Client: The target is a helix-turn-helix transcriptional regulator from Mycobacteriaceae. Its site is mostly helical, with some loop and a little strand, and the binder is an antibody Fv.

Target sequence: MAVPVPLTLETIMSTKDTLTSAEAAEMLGVSPSTLATYRYRGTSPKYTRIGHRTVVYSRRDVERYIKARDAAKAWRDKTR

Starting design: VH: EVQLVQSGAEVKKPGASVKVSCKASGYPFTFSNYHWVRQAPGQGLEWIGGINLLFGTTFYRRKFQGRVTMTADTSTSTVYMELSSLRSEDTAVYYCARGPLFVPEYKFYWGQGTLVTVSS VL: DVQVTQSPSSLSASVGDRVTITCRSSQSLDDDDVGSLLSWYLHKPGKAPQLLIYEASNRASGVPDRFSGSGSGTDFTLTISSLQPEDFATYYCQQTGEYLYTFGQGTKVEIK

In silico complex, binder last:
Amino acid sequence: MAVPVPLTLETIMSTKDTLTSAEAAEMLGVSPSTLATYRYRGTSPKYTRIGHRTVVYSRRDVERYIKARDAAKAWRDKTR
Amino acid sequence: EVQLVQSGAEVKKPGASVKVSCKASGYPFTFSNYHWVRQAPGQGLEWIGGINLLFGTTFYRRKFQGRVTMTADTSTSTVYMELSSLRSEDTAVYYCARGPLFVPEYKFYWGQGTLVTVSS
Amino acid sequence: DVQVTQSPSSLSASVGDRVTITCRSSQSLDDDDVGSLLSWYLHKPGKAPQLLIYEASNRASGVPDRFSGSGSGTDFTLTISSLQPEDFATYYCQQTGEYLYTFGQGTKVEIK
Repeated sequence: MAVPVPLTLETIMSTKDTLTSAEAAEMLGVSPSTLATYRYRGTSPKYTRIGHRTVVYSRRDVERYIKARDAAKAWRDKTR
Repeated sequence: EVQLVQSGAEVKKPGASVKVSCKASGYPFTFSNYHWVRQAPGQGLEWIGGINLLFGTTFYRRKFQGRVTMTADTSTSTVYMELSSLRSEDTAVYYCARGPLFVPEYKFYWGQGTLVTVSS
Repeated sequence: DVQVTQSPSSLSASVGDRVTITCRSSQSLDDDDVGSLLSWYLHKPGKAPQLLIYEASNRASGVPDRFSGSGSGTDFTLTISSLQPEDFATYYCQQTGEYLYTFGQGTKVEIK
């Protein structure tokens, strides 16, 4: 007995797993130039260089970064 | 409060390797970048490289590329720097430093330094 | 790589003197969100470096107000308005705008 999968809906609603620098910056709440500075400082989410001037981020790594940033803020607020 | 405690002084022969440890306390270990900086006798401060602990990514100054390895052990809250193929000019005090990963933090916290002497 | 160069390499001064140290960067260190990405450190032999100024002009916590930083773009200045006995040390600028954080060569401040 096979269970049919709703083909077109899941395809259309796919979660974007790979983000441009601009999309990652929007998720982080910073400008694209600020995110570029984070890359140069080694303080950005993990990224992959795919061309001369092009980097991509995984959504999971950006979300992990945001969770860590929130946890670090909570730690600072608790230790005041 | 925030403390970085480094391993003790080392004496090495040319061609050997050294591994310096830096144990961190007083804040969450993985929410930081760690940096290694050295000062040779009579010289200024020289940045060697760093490690982002959230993702485990490393960045080395080109001069040290191929001779330096930076690692971390989250279970002991310790970062390590290993420098290989030692020469007499690698004689220096080696500092670890915790740098912030997230705005608005700005402050670097420094270890006490580890003297590494390379002599024949 | 961004390079920073300090001037002078050393100076002799007396307690109470006004001391000025300059740092020049090979590229602009200005940032849209946090000002200029340059720090000043004090370093004494046998001690860890001590942060004095971050983001070009902000004093770090616990640093006396006789220390001030200024500048933007490529040119930066550390000023000690009235030198105290504990201020005889070597001073470094550091760029923090690039992961490969580089220090100036240092300025040794010696007692005259």

Consultant: Every structure and outcome here is a computed prediction, with no laboratory measurement behind it. Numbering runs sequentially along each chain. Binder residues are marked heavy-chain or light-chain, and all others are the target's. Each variant is built on and compared with the template, the best design so far.

Client: The first variant pairs heavy-chain P100T with light-chain L37Y. The proline grazes T43, and the leucine rests against R41. Is it a stronger binder, a weaker one, or unchanged?

Consultant: A weaker binder, by prediction. The threonine has no lasting contact, the tyrosine lies against Y40, and light-chain D31 loses its hydrogen bond to T37. Losing proline's rigidity or adding a bulky ring could each unsettle a loop, but their effects cannot be separated.

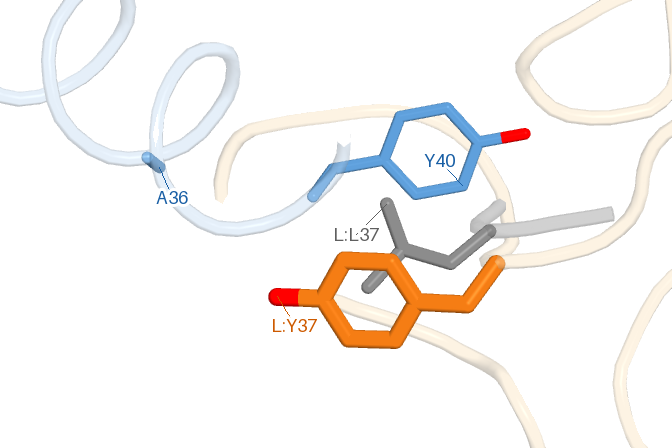
Light-chain L37Y is shown near A36 and Y40, the old binder laid onto the new pose, with the old side chain gray, the new one orange and target residues blue. Dashes in these pictures mark polar contacts in a single prediction; a bond that most other predictions lack is treated as absent in the text.

Client: Heavy-chain Y27, in CDR-H1, lies against W75. What does Y27R do to binding?

Consultant: Predicted binding becomes much weaker. No reliable pose emerges, so the arginine's contacts are unknown. A flexible, charged chain is probably a poor substitute for an aromatic ring beside tryptophan.

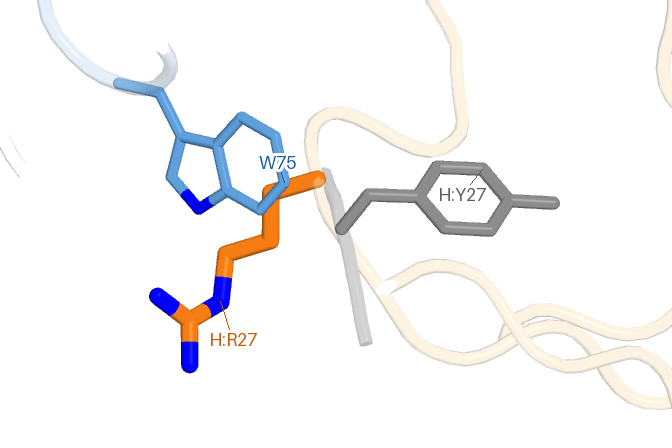
Heavy-chain Y27R appears beside W75, with the variant laid onto the earlier design's pose.

Client: Heavy-chain F31 covers A68, A71 and A72, while light-chain Y101 touches R41 and hydrogen-bonds to its backbone. With heavy-chain F31N and light-chain Y101W, would binding get stronger?

Consultant: No, it is predicted to weaken greatly. The asparagine only brushes A68, the tryptophan finds no stable contact, and the pose shifts. Alanines offer a flat, nonpolar patch that likely suits a ring better than an amide, though the lost hydrogen bond may matter too.

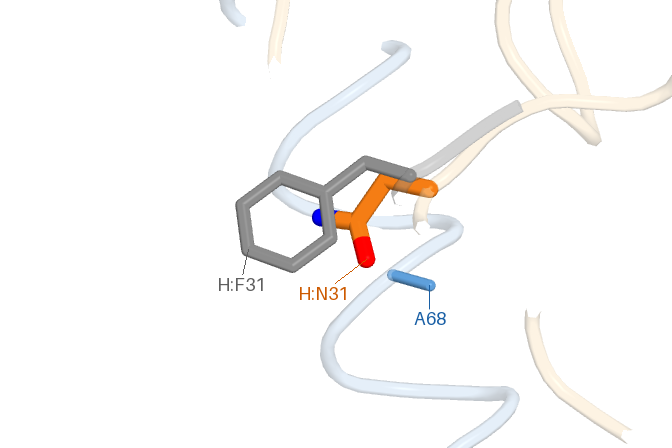
Heavy-chain F31N is drawn with A68, the old binder laid onto the new pose.

Client: In CDR-H3, heavy-chain F102 sits among Y65, A68, R69 and A72, and heavy-chain E105 forms a salt bridge with R76. True or false: F102A with E105Q changes binding very little.

Consultant: False; modelled binding deteriorates sharply, leaving no trustworthy pose. Alanine removes a ring and glutamine removes a charge, and this variant alone cannot say which costs more.

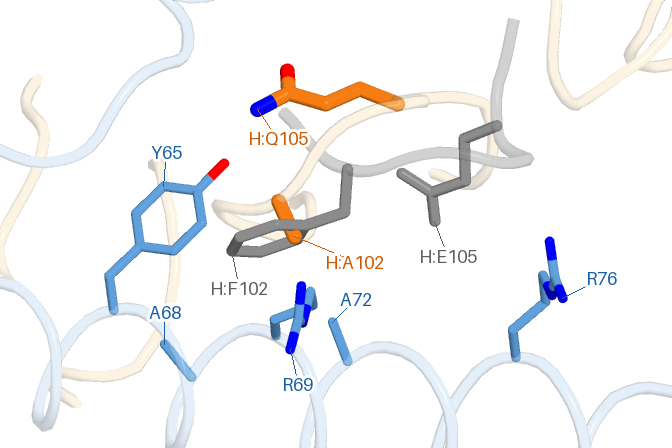
Heavy-chain F102A and E105Q are shown with Y65, A68, R69, A72 and R76.

Client: Heavy-chain L101 rests on T43, and light-chain G97 just reaches Y40 and R41. Would heavy-chain L101M with light-chain G97N be a gain or a loss?

Consultant: A predicted gain, and both mutations enter the template. The methionine only skims T43 and Y65, while the asparagine settles against Y40. Light-chain L37 also meets Y40, light-chain V34 meets T37, and heavy-chain T57 meets K46. This broader packing may outweigh the hydrogen bonds lost by light-chain D33 and Y99, but neither mutation can take sole credit.

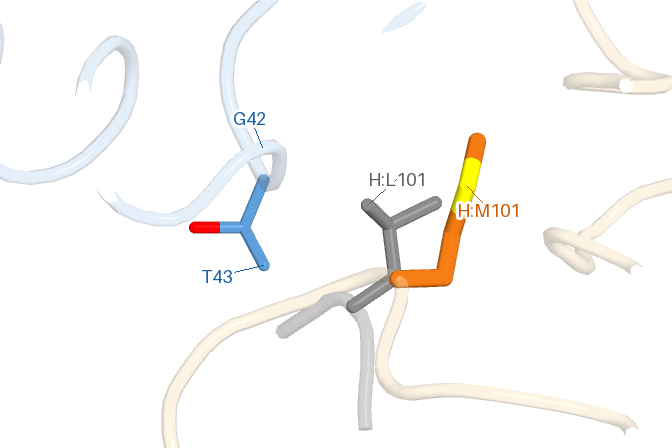
Heavy-chain L101M is shown beside G42 and T43.

Client: Heavy-chain T57 now touches K46, and light-chain L37 touches Y40 and R41. Would heavy-chain T57G with light-chain L37N disrupt binding?

Consultant: Yes, predicted binding is badly disrupted. The glycine holds no contact, the asparagine hardly reaches R41, and light-chain N97 comes off Y40. Light-chain E98 also loses a hydrogen bond to Y47. Both mutations remove nonpolar surface, a plausible cause.

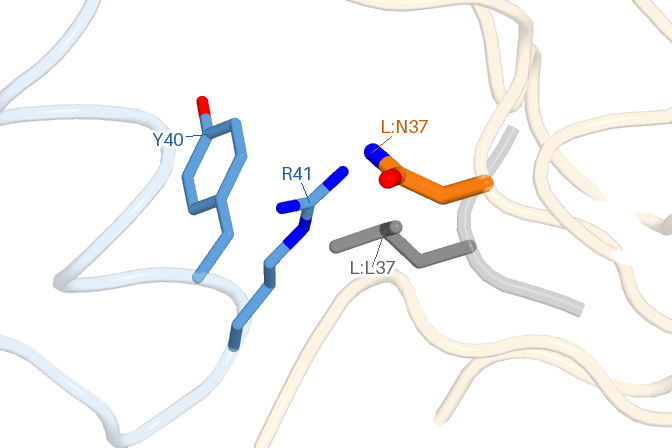
Light-chain L37N appears with Y40 and R41.

Client: Light-chain T96, in CDR-L3, leans on R41. Where does T96L fall: stronger, weaker or no change?

Consultant: No appreciable change is predicted, so the threonine stays. Leucine reaches Y40 as well as R41, but the extra contact apparently adds little.

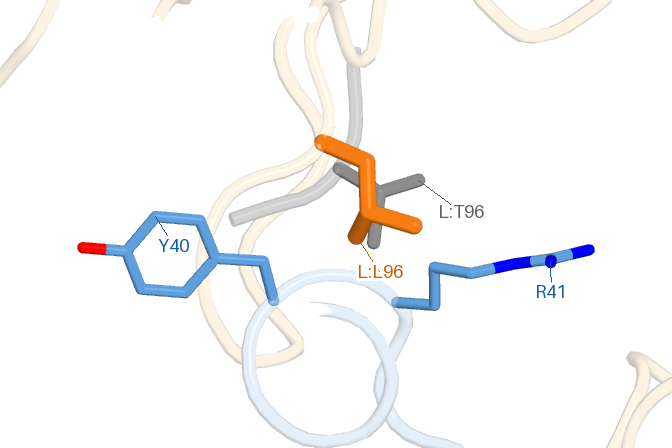
Light-chain T96L is drawn beside Y40 and R41.

Client: Heavy-chain G99, in CDR-H3, has no consistent contact with the target. What consequence does G99I have?

Consultant: Computed binding becomes stronger, and the mutation joins the template. The isoleucine only grazes R41 and T43, but heavy-chain M101 now packs against T43 and Y65, and heavy-chain L54 regains Y65. Replacing flexible glycine may steady the loop and position its neighbors. Some contacts disappear, including the salt bridge from heavy-chain E105 to R76.

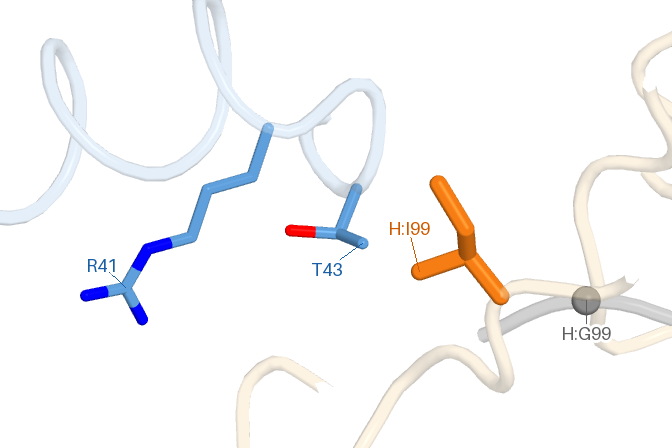
Heavy-chain G99I is shown with R41 and T43.

Client: Light-chain D33 touches A36 and hydrogen-bonds to S33 through its own backbone. If the binder carried D33Y, would it bind more strongly?

Consultant: No, binding is expected to stay about the same, and the template stands. The ring spreads over P32, S33 and A36, while heavy-chain L54 loses its backbone hydrogen bond to R64. These changes may offset each other.

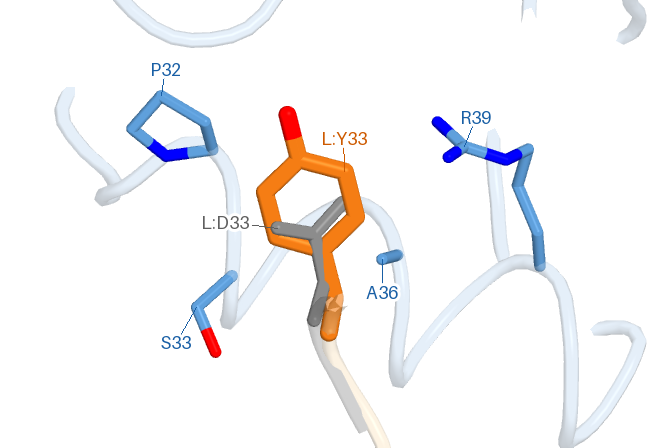
Light-chain D33Y appears with P32, S33, A36 and R39.

Client: Heavy-chain N33 hydrogen-bonds to the backbone of G42. True or false: N33V makes little difference.

Consultant: True, as modelled, and it is not kept. Valine's side chain cannot make that bond and merely brushes G42, suggesting that the bond contributes little on balance.

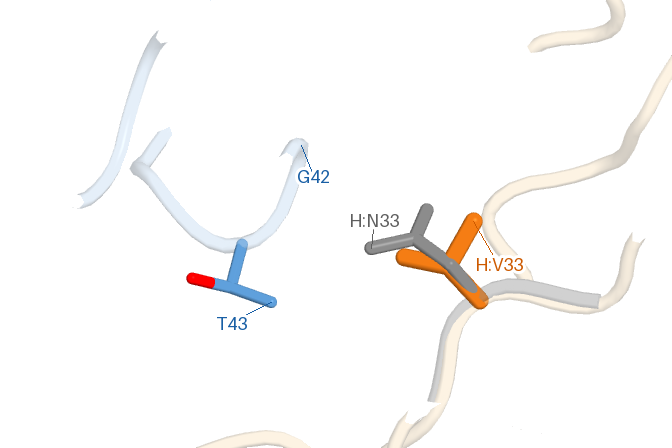
Heavy-chain N33V is drawn near G42 and T43.

Client: Heavy-chain F102 still sits among Y65, A68, R69 and A72, and its backbone hydrogen-bonds to R76. Is F102Q a gain or a loss?

Consultant: A large predicted loss. Glutamine touches Y38, Y65 and R69 and even hydrogen-bonds to Y65, but it leaves A68 and A72. Heavy-chain Y27 also slips off W75, and heavy-chain F31 off A71. A polar bond seems unable to replace a ring covering this helix face.

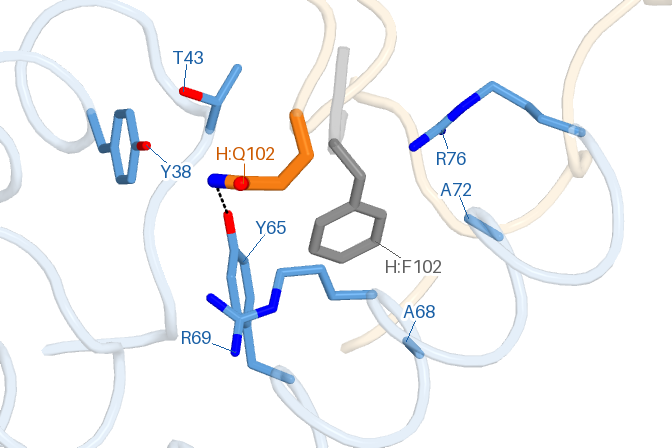
Heavy-chain F102Q is shown among Y38, Y65, A68, R69, A72 and R76.

Client: Light-chain D31 lies against Y40 and hydrogen-bonds to it, while light-chain N97 now only skims that ring. Would D31Y with N97P disrupt binding?

Consultant: No, predicted binding looks undisturbed, and the template is unchanged. The tyrosine packs against R49 and hydrogen-bonds to it, while the proline has no lasting contact. The R49 contacts may make up for those lost at Y40.

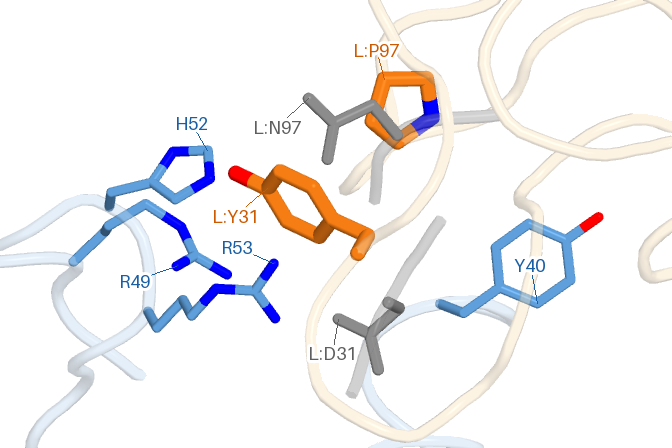
Light-chain D31Y and N97P appear with Y40, R49, H52 and R53.

Client: Heavy-chain L54 touches Y65 and A68, with a backbone hydrogen bond to R64, and heavy-chain F102 covers Y65, A68, R69 and A72. How would you class L54W with F102D: stronger, weaker or unchanged?

Consultant: Much weaker, by prediction. The tryptophan keeps only A68. The aspartate touches R69 and forms a salt bridge with R76, but gives up the alanines and Y65. Heavy-chain F55 also loses D61 and Y65. This fits a need for the phenylalanine, although the bulky tryptophan may share the blame.

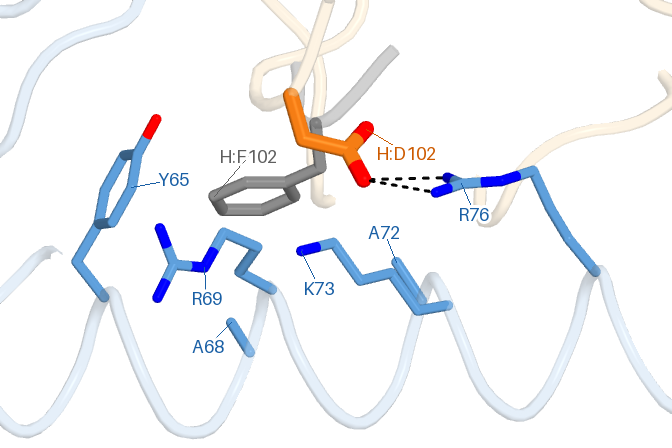
Heavy-chain F102D is drawn with Y65, A68, R69, A72, K73 and R76.

Client: Light-chain L37 now rests on Y40 alone. What follows from L37M?

Consultant: Computed binding is essentially unchanged, so the leucine stays. Methionine also lies against Y40, and probably offers a similar nonpolar surface.

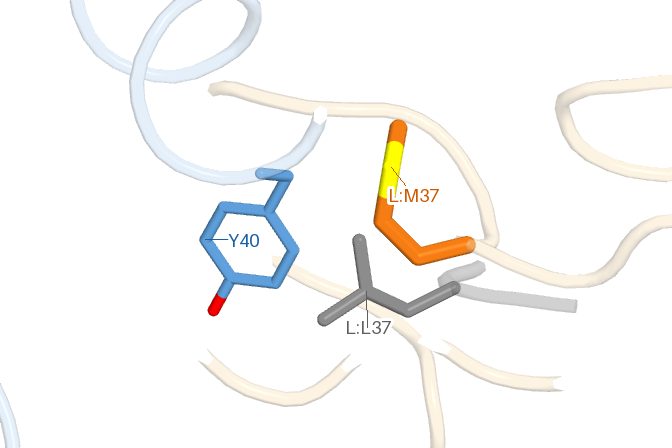
Light-chain L37M is shown beside Y40.

Client: Light-chain D32 scarcely reaches R53. Would D32E strengthen binding?

Consultant: No, it is predicted to stay about level, and the mutation is left out. The longer glutamate does pack against R53 and form a salt bridge. Such pairs often yield little when water competes for both charges, which may apply here.

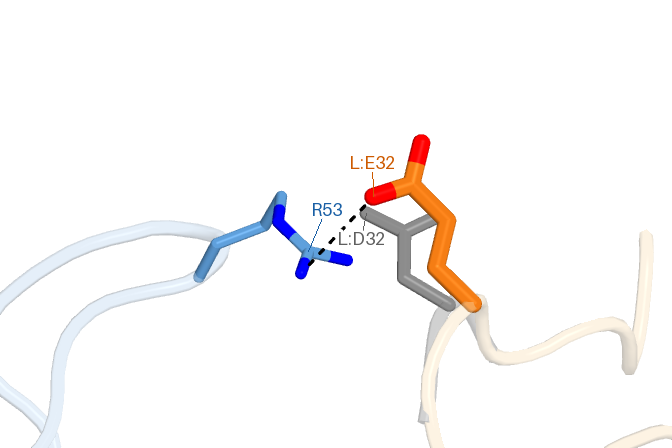
Light-chain D32E appears with R53.

Client: Take light-chain D31Y alone, replacing the aspartate that touches and hydrogen-bonds to Y40. True or false: binding changes very little.

Consultant: True in the prediction, so the aspartate remains. The tyrosine touches Y40 and R49 and hydrogen-bonds to R49, while light-chain D33 lets go of S33 and A36. It looks like an even exchange within CDR-L1.

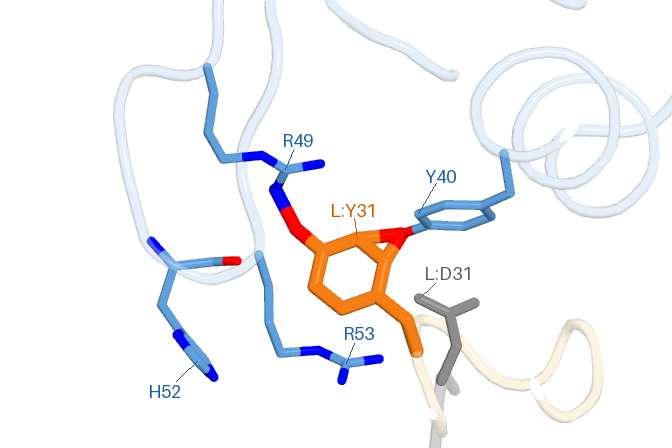
Light-chain D31Y is drawn with Y40, R49, H52 and R53.

Client: Light-chain L29 has no regular target contact, and light-chain D33 meets S33 and A36. Would L29I with D33Y be a gain or a loss?

Consultant: Neither, as computed, and the pair is not adopted. The isoleucine makes no lasting contact either, and the tyrosine lies on P32 and S33. Light-chain E98 leaves Y47 and packs against R49, so contacts again seem to rearrange without net benefit.

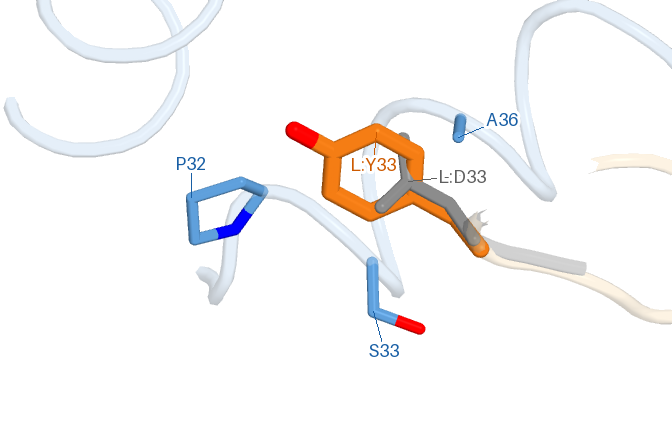
Light-chain D33Y is shown with P32, S33 and A36.

Client: Which design comes out best overall?

Consultant: The one carrying heavy-chain G99I, heavy-chain L101M and light-chain G97N. It is predicted to bind far better than the starting design, and its interface is modelled with confidence.

Final design: VH: EVQLVQSGAEVKKPGASVKVSCKASGYPFTFSNYHWVRQAPGQGLEWIGGINLLFGTTFYRRKFQGRVTMTADTSTSTVYMELSSLRSEDTAVYYCARIPMFVPEYKFYWGQGTLVTVSS VL: DVQVTQSPSSLSASVGDRVTITCRSSQSLDDDDVGSLLSWYLHKPGKAPQLLIYEASNRASGVPDRFSGSGSGTDFTLTISSLQPEDFATYYCQQTNEYLYTFGQGTKVEIK

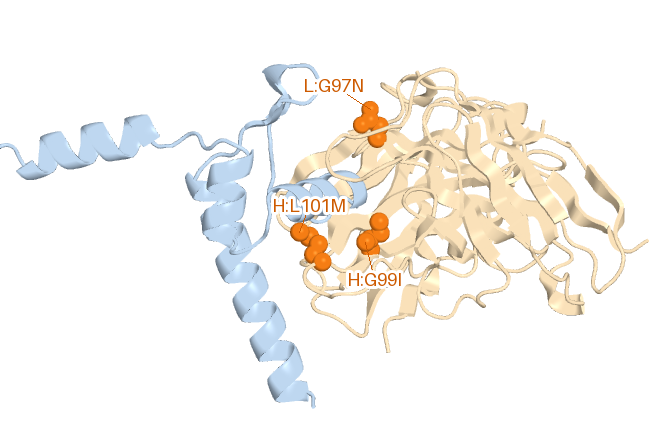
The whole final complex is shown with the target pale blue, the binder pale orange and the side chains that differ from the start as orange spheres.

Client: What does this target want from a binder?

Consultant: The predictions favor aromatic rings along the helix from Y65 to W75. Single mutations make the clearest case for heavy-chain F102, over Y65, A68, R69 and A72, and for heavy-chain Y27, against W75. Heavy-chain F31, L54 and F55 extend that nonpolar cover, though the first two change only alongside other mutations and the third is untested.

They also favor isoleucine over glycine at heavy-chain position 99, apparently as support for the loop, and heavy-chain M101 together with light-chain N97. Against Y40, light-chain position 37 accepts leucine or methionine, whereas the paired variants with tyrosine or asparagine there fare worse.

The main thing to avoid is trading the heavy-chain rings for small, polar or charged side chains, even when a hydrogen bond or salt bridge comes in return. Light-chain positions 31 to 33 tolerate the replacements tried, but their added contacts with P32, R49 or R53 bring no predicted gain in binding.